Nanobody variants against a flowering-plant EVE domain

The binder covers a patch of strands and neighbouring loops where exposed hydrophobic side chains lie among acidic residues and lysines. This surface belongs to an EVE domain-containing protein from Mesangiospermae, and the binder is a nanobody (VHH). All structures and binding effects here are computed, not measured.

Target sequence: MGKEKQYWLLKTEPGEWSWDDQASNGGISNWDGVKNKQAQKNLKAMKLNDLCFFYHSGSNARRVVGVVTVVKEWYDEGGEGVVDVKAVGEMRRPLDLKELKGDEGLKGFQLFRQPRLSVVPVSKEVWERVCELGGGFEGDGKDDGGDDVDG

Starting nanobody: EVQLVESGGGLVQPGRSLTLSCAASGFPSDFKLMGWYRQAPGKQRELVAAIVYGETKYADSVKGRFTISRDNAKNSIYLQMNSLRPEDTALYYCALVVRVSPSPSRPPYDYWGQGTQVTVSS

Predicted starting complex, target first:
């Protein structure tokens, strides 16, 4: 009866809400402004501790830049469905959409097939491949300072 | 209306410690963050230490030196500040943050105290 972690991708335009904005104020935000019906369905499917890529959208910004985790499951706030997310850390190497599309291991990535969807489901296989390409993210337990083999 | 009152600030020498206290009239049921911010002269207010959904977070500049804690029975938040440096000099504010919204149409909704001054100087 252990928890099965799900993976997602959240899109935001950095001129409105960037990674730097998300990392401020303890890294917390109530992820609102999601109006698309399918995106709302995806938000409602999120569970505590699910992981989400933080994706900068817009014509000059299309890249995966960081990771957030779900800290409050779907709730109604002022007639709008929201979740709360908390910053985990930056990708060690941000990944442009062009690089992601060029990777053979990412054929099933819903990001490519649904360019207007702001809350995108991500399979475990896709999550792992994107992390591999980006060298992981800060706070994932993998540190550039070297591994302790006794750990 | 939630009211926050900070205390414990003062003038101290570098390397010394202070404990700040923040008494709240009550905790809102739906806050996202409770914590301490500071503002040095001519600078913007910055987060120092916070409790966010039961986890503590610290600014890099204070990590390992400052400790935030909470006493729910007294509706109080504390900041233990060790190994103080001149760059820690600032007006320290207690805050309960209810809304941090990406949407520009949703106003912020926070409670703030009036601040307590910490000055670290020889």
């Amino acid at each position: 009866m252990g928890k099965e972690k799900q993976y997602w991708l959240l899109k935001t335009e950095p001129g409105e809400w960037s990674w730097d904005d998300q990392a401020s104020n303890g890294g917390i935000s109530n992820w609102d402004g999601v109006k698309n019906k399918q995106a709302q369905k995806n938000l409602k499917a999120m569970k505590l501790n699910d992981l989400c890529f933080f994706y900068h959208s817009g014509s000059n910004a299309r890249r995966v830049v960081g990771v957030v985790t779900v800290v409050k499951e779907w709730y109604d706030e002022g007639g709008e469905g929201v979740v709360d997310v908390k910053a985990v850390g930056e990708m060690r190497r941000p990944l442009d959409l062009k690089e992601l599309k060029g990777d053979e291991g990412l054929k099933g990535f819903q990001l490519f097939r649904q360019p207007r969807l702001s809350v995108v489901p991500v399979s475990k296989e896709v999550w792992e491949r994107v992390c591999e390409l980006g060298g992981g993210f800060e706070g994932d337990g993998k540190d550039d300072g070297g591994d302790d083999v006794d750990g | 209306e939630v009211q926050l009152v900070e205390s414990g600030g003062g003038l101290v020498q570098p390397g010394r410690s202070l404990t700040l206290s923040c008494a709240a009239s009550g905790f809102p049921s739906d806050f996202k963050l409770m914590g301490w911010y500071r503002q040095a002269p001519g600078k913007q207010r910055e987060l120092v230490a916070a409790i966010v959904y039961g986890e503590t977070k610290y600014a890099d500049s204070v990590k390992g030196r400052f400790t935030i804690s909470r006493d729910n029975a007294k509706n109080s938040i504390y900041l233990q500040m060790n190994s103080l440096r001149p760059e820690d000099t600032a007006l320290y504010y207690c805050a309960l943050v209810v809304r941090v919204s990406p949407s520009p149409s949703r106003p912020p909704y926070d409670y703030w105290g009036q601040g307590t001054q910490v000055t670290v100087s020889s």

Numbering is sequential along each chain and follows no antibody scheme. Each trial is compared with the parent, the best design so far.

Does the Y53N variant bind less well than the parent? Yes, it is predicted to bind far less well. In CDR2, Tyr53 rests against the target's Ile28, Val71, Lys72 and Asp84 and hydrogen-bonds to that aspartate. The variant has no reliable pose, probably because asparagine cannot cover the same surface as the ring.

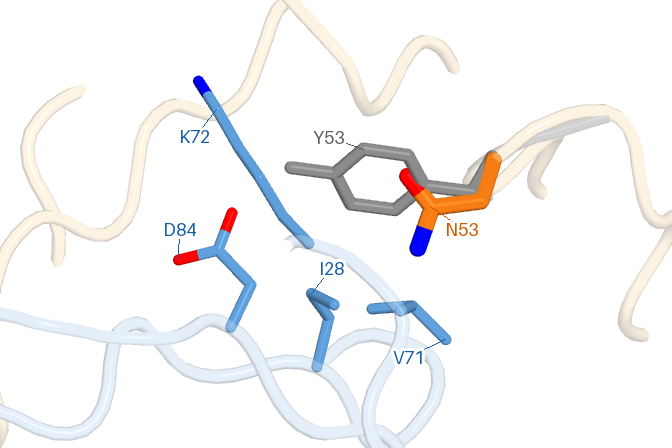
Y53N laid onto the parent's pose, with the old side chain gray, the new one orange and target Ile28, Val71, Lys72 and Asp84 blue. The close-ups each come from a single predicted structure, whose polar contacts are dashed; only those that persist from model to model count as bonds in the text.

True or false: K32I would boost affinity. False; predicted affinity goes down. Lys32, in CDR1, forms a salt bridge with target Asp84, hydrogen-bonds to Tyr75 and touches Ile28, though it sits near the like charge of Lys72. Isoleucine can make neither polar bond, which may be why the variant's placement is uncertain.

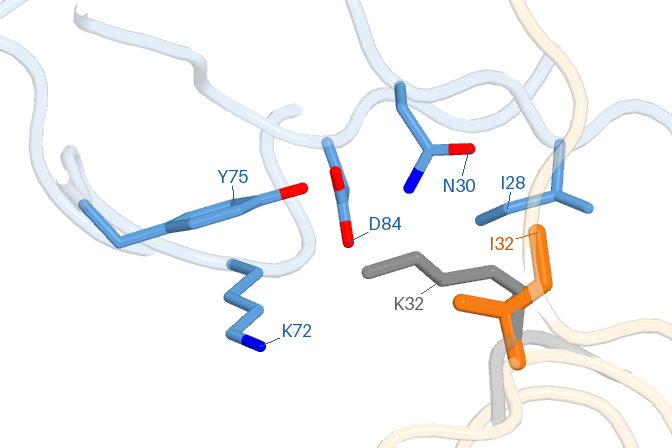
K32I with target Ile28, Asn30, Lys72, Tyr75 and Asp84.

Is R99T harmful or helpful? Very harmful, by prediction. Arg99, in CDR3, forms a salt bridge with target Glu77. Threonine is short and neutral, and no dependable binding arrangement emerges with it.

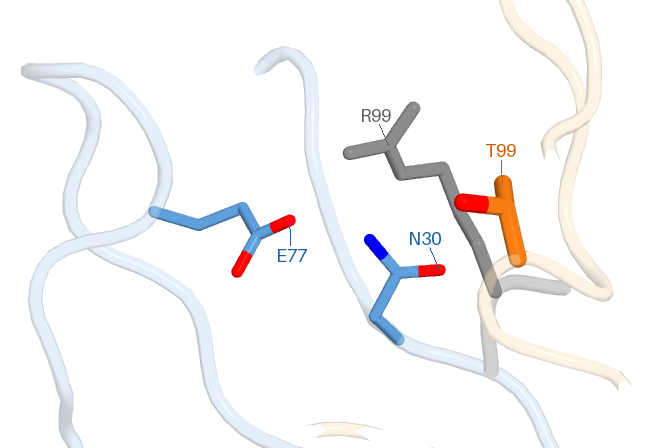
R99T with target Asn30 and Glu77.

Does the R99L variant bind less well than the parent? Yes, modelled binding is far weaker. Leucine cannot pair with target Glu77 either, and the pose is again unresolved. With both polar and hydrophobic replacements failing, arginine's charge or length seems to matter.

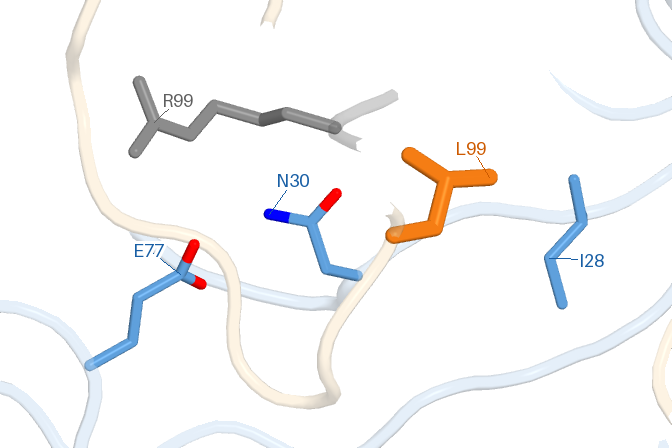
R99L laid onto the parent's pose, with target Ile28, Asn30 and Glu77.

True or false: Y53E would raise affinity. False; expected affinity falls sharply, and the variant cannot be placed reliably. Like asparagine, glutamate lacks the ring that covers target Ile28 and Val71, and its charge may also repel Asp84.

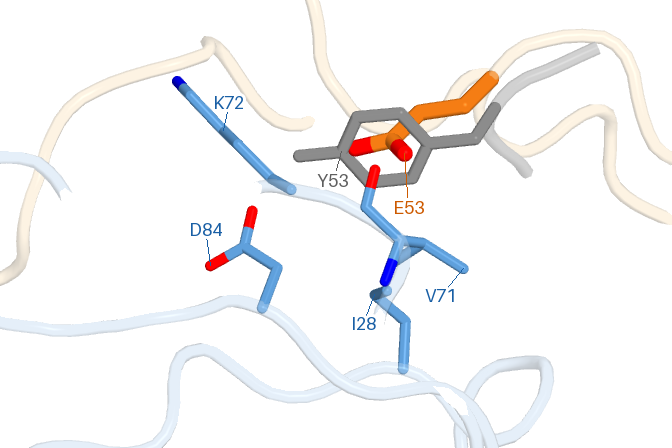
Y53E laid onto the parent's pose, with target Ile28, Val71, Lys72 and Asp84.

Is E55R harmful or helpful? Strongly harmful, the prediction says. Glu55, in CDR2, makes a salt bridge with target Lys86. The variant has no trustworthy pose, but arginine presumably turns that attraction into repulsion.

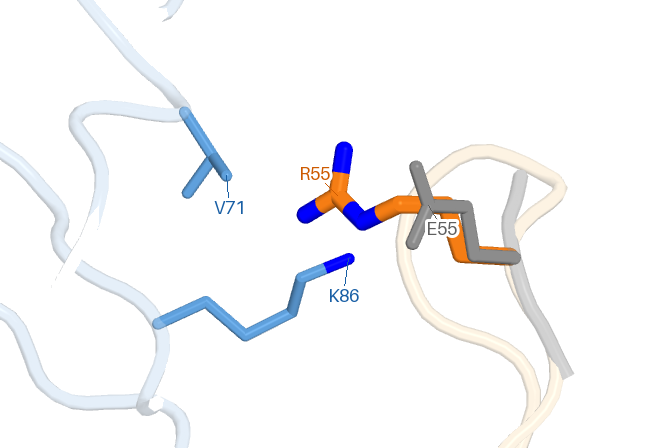
E55R laid onto the parent's pose, with target Val71 and Lys86.

Does the E55N variant bind less well than the parent? Yes, far less well in the computation, which leaves its position uncertain. Even a neutral side chain fails here, suggesting that a negative charge opposite target Lys86 is what counts.

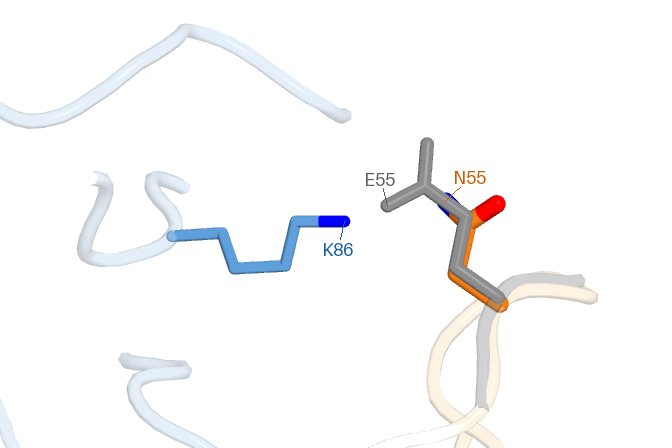
E55N laid onto the parent's pose, with target Lys86.

True or false: V100N would strengthen binding. False; predicted binding is much weaker. Val100, in CDR3, nestles against target Trp17, Ile28 and Ser29 while its backbone hydrogen-bonds to that of Asn30. The variant finds no convincing pose, perhaps because a polar amide suits this partly hydrophobic spot poorly.

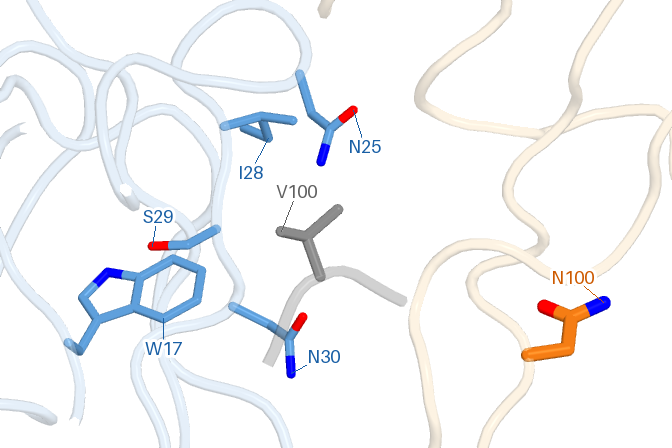
V100N laid onto the parent's pose, with target Trp17, Asn25, Ile28, Ser29 and Asn30.

Is V100Y harmful or helpful? Very harmful, as modelled, and again the pose is unreliable. Tyrosine may be too bulky to let the backbone reach target Asn30. Both replacements also lack valine's beta-branching, which favors an extended backbone. The starting design remains the parent.

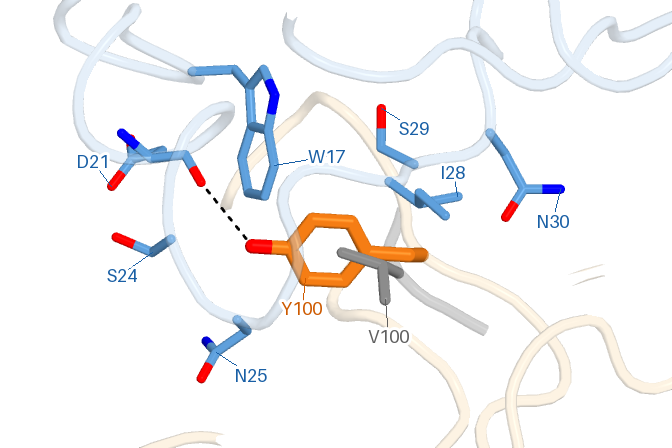
V100Y amid target residues including Trp17, Ile28, Ser29 and Asn30.

Does the K57N variant bind less well than the parent? No, it is predicted to bind better, and it becomes the parent. Lys57, in CDR2, lies against target Gly26, whereas asparagine only grazes Gly26 and Lys86. These contacts do not explain the gain, though removing a positive charge near Lys86 could help.

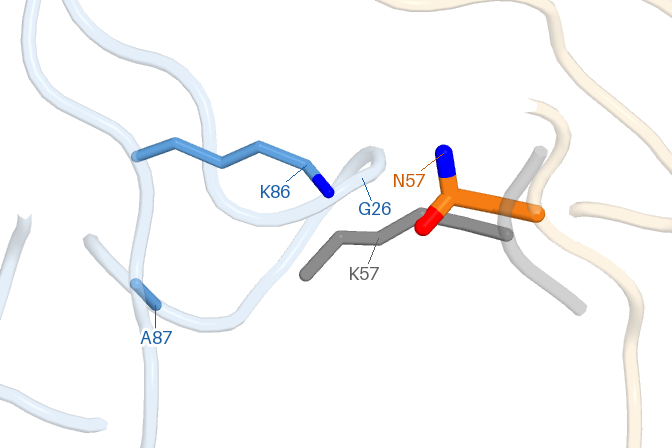
K57N with target Gly26, Lys86 and Ala87.

True or false: S103D would boost affinity. True; computed affinity goes up, and the mutation is kept. Ser103, in CDR3, makes a backbone hydrogen bond to target Asp32, which the new aspartate hardly reaches. Elsewhere, binder Lys32 no longer sits near target Lys72, while binder Val100 and Arg106 lose their packing against target Ile28 and Glu80, respectively. Less repulsion between the lysines might contribute, but the contacts give no clear explanation.

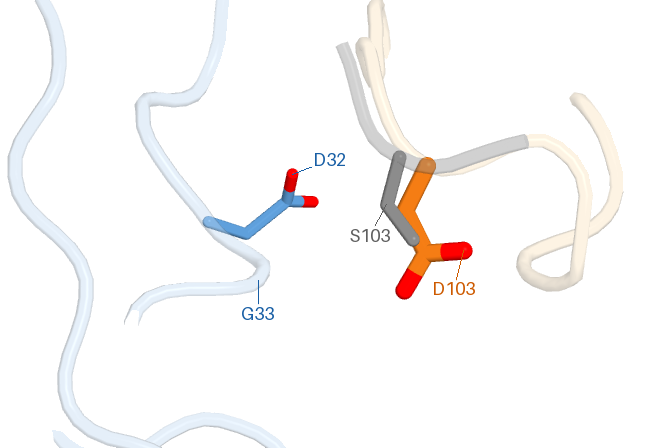
S103D with target Asp32 and Gly33.

Is E55D harmful or helpful? Neither, apparently: predicted binding is about level, so the parent stays. Aspartate keeps the salt bridge to target Lys86, supporting the idea that charge matters more than length here. Binder Asn57 loses a hydrogen bond that it makes to Lys86 in the current parent, Val100 regains target Ile28, and Lys32 is back near target Lys72.

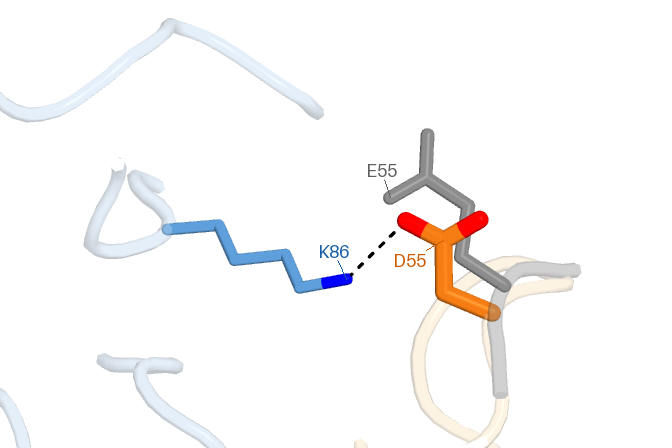
E55D with target Lys86.

Does the K32L variant bind less well than the parent? Yes, it is expected to, and it is dropped. Leucine touches target Ile28 and Ser29 but gives up lysine's bonds to Tyr75 and Asp84. As with isoleucine, hydrophobic bulk seems a poor trade for those polar links.

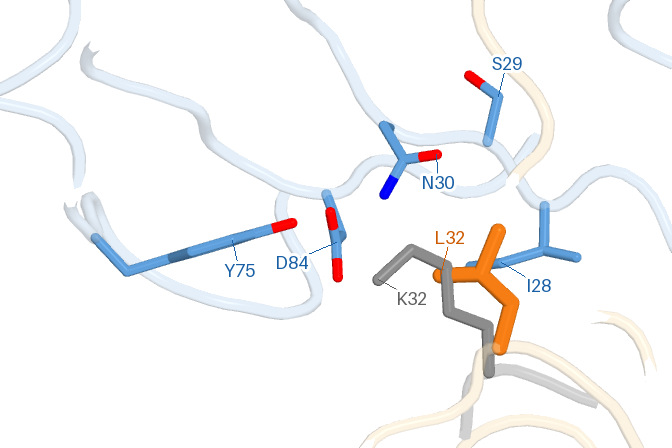
K32L with target Ile28, Ser29, Asn30, Tyr75 and Asp84.

True or false: E55D, N57V and P102V together would raise affinity. True; predicted affinity rises, and all three carry forward. Asp55 keeps the salt bridge to target Lys86, and Val57 trades a hydrogen bond with that lysine for contact with Gly26. In CDR3, the parent's Pro102 touches target Trp17; valine also reaches Trp31 and Asp32 and makes backbone hydrogen bonds with Asn30 and Asp32. Binder Asp103 gains a backbone bond to Asp32 as well. Valine has the backbone NH that proline lacks, a plausible advantage, but no single mutation can take the credit.

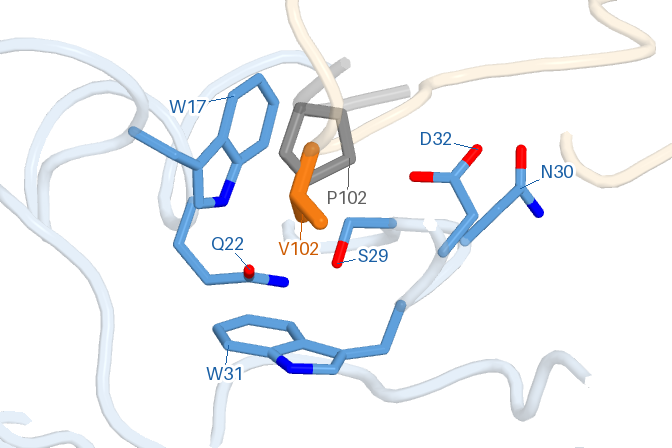
P102V with target Trp17, Gln22, Ser29, Asn30, Trp31 and Asp32.

Is D110A harmful or helpful? Helpful, by prediction, and it is retained. Neither aspartate nor alanine at this CDR3 position makes lasting contact with the target. Binder Tyr53 loses its packing against target Asp84, and Arg99 loses its salt bridge to target Glu77, so the contacts leave the gain unexplained. An effect on loop shape or overall charge is possible.

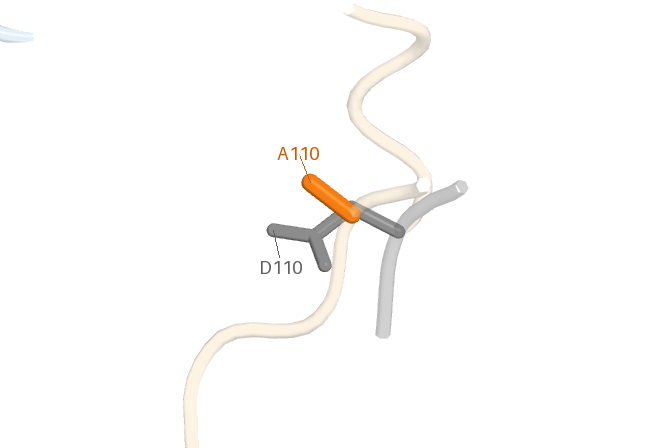
D110A, with no target residue close enough to be drawn.

The best design overall carries E55D, K57V, P102V, S103D and D110A. It has a confidently modelled interface and is predicted to bind far better than the start.

Final nanobody: EVQLVESGGGLVQPGRSLTLSCAASGFPSDFKLMGWYRQAPGKQRELVAAIVYGDTVYADSVKGRFTISRDNAKNSIYLQMNSLRPEDTALYYCALVVRVSVDPSRPPYAYWGQGTQVTVSS

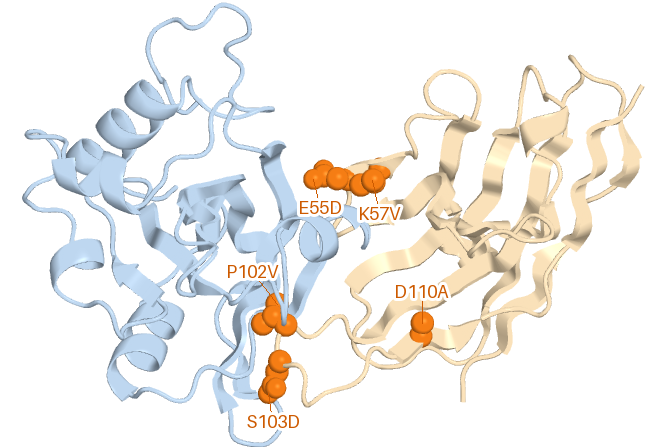
The final complex, with the target pale blue, the binder pale orange and side chains that differ from the start as orange spheres.

What does this target want from a binder? In CDR1 and CDR2, the predictions favor lysine at 32 for target Tyr75 and Asp84, tyrosine at 53 over Ile28, Val71 and Lys72, and either acid at 55 opposite Lys86. At 57 they prefer a smaller, neutral residue to lysine.

In CDR3 they favor valines at 100 and 102, which lie against target Trp17 and pair backbones with Asn30, although Val102 is tested only in combination. Binder Arg106, never varied, forms salt bridges with target Asp32 and Glu77. Arginine is preferred at 99 even though the final design lacks its salt bridge, and Asp103 and Ala110 are favored for unclear reasons. The predictions argue against hydrophobic replacements at 32, losing the ring at 53, a neutral or positive residue at 55, shorter neutral residues at 99, and polar or bulky side chains at 100.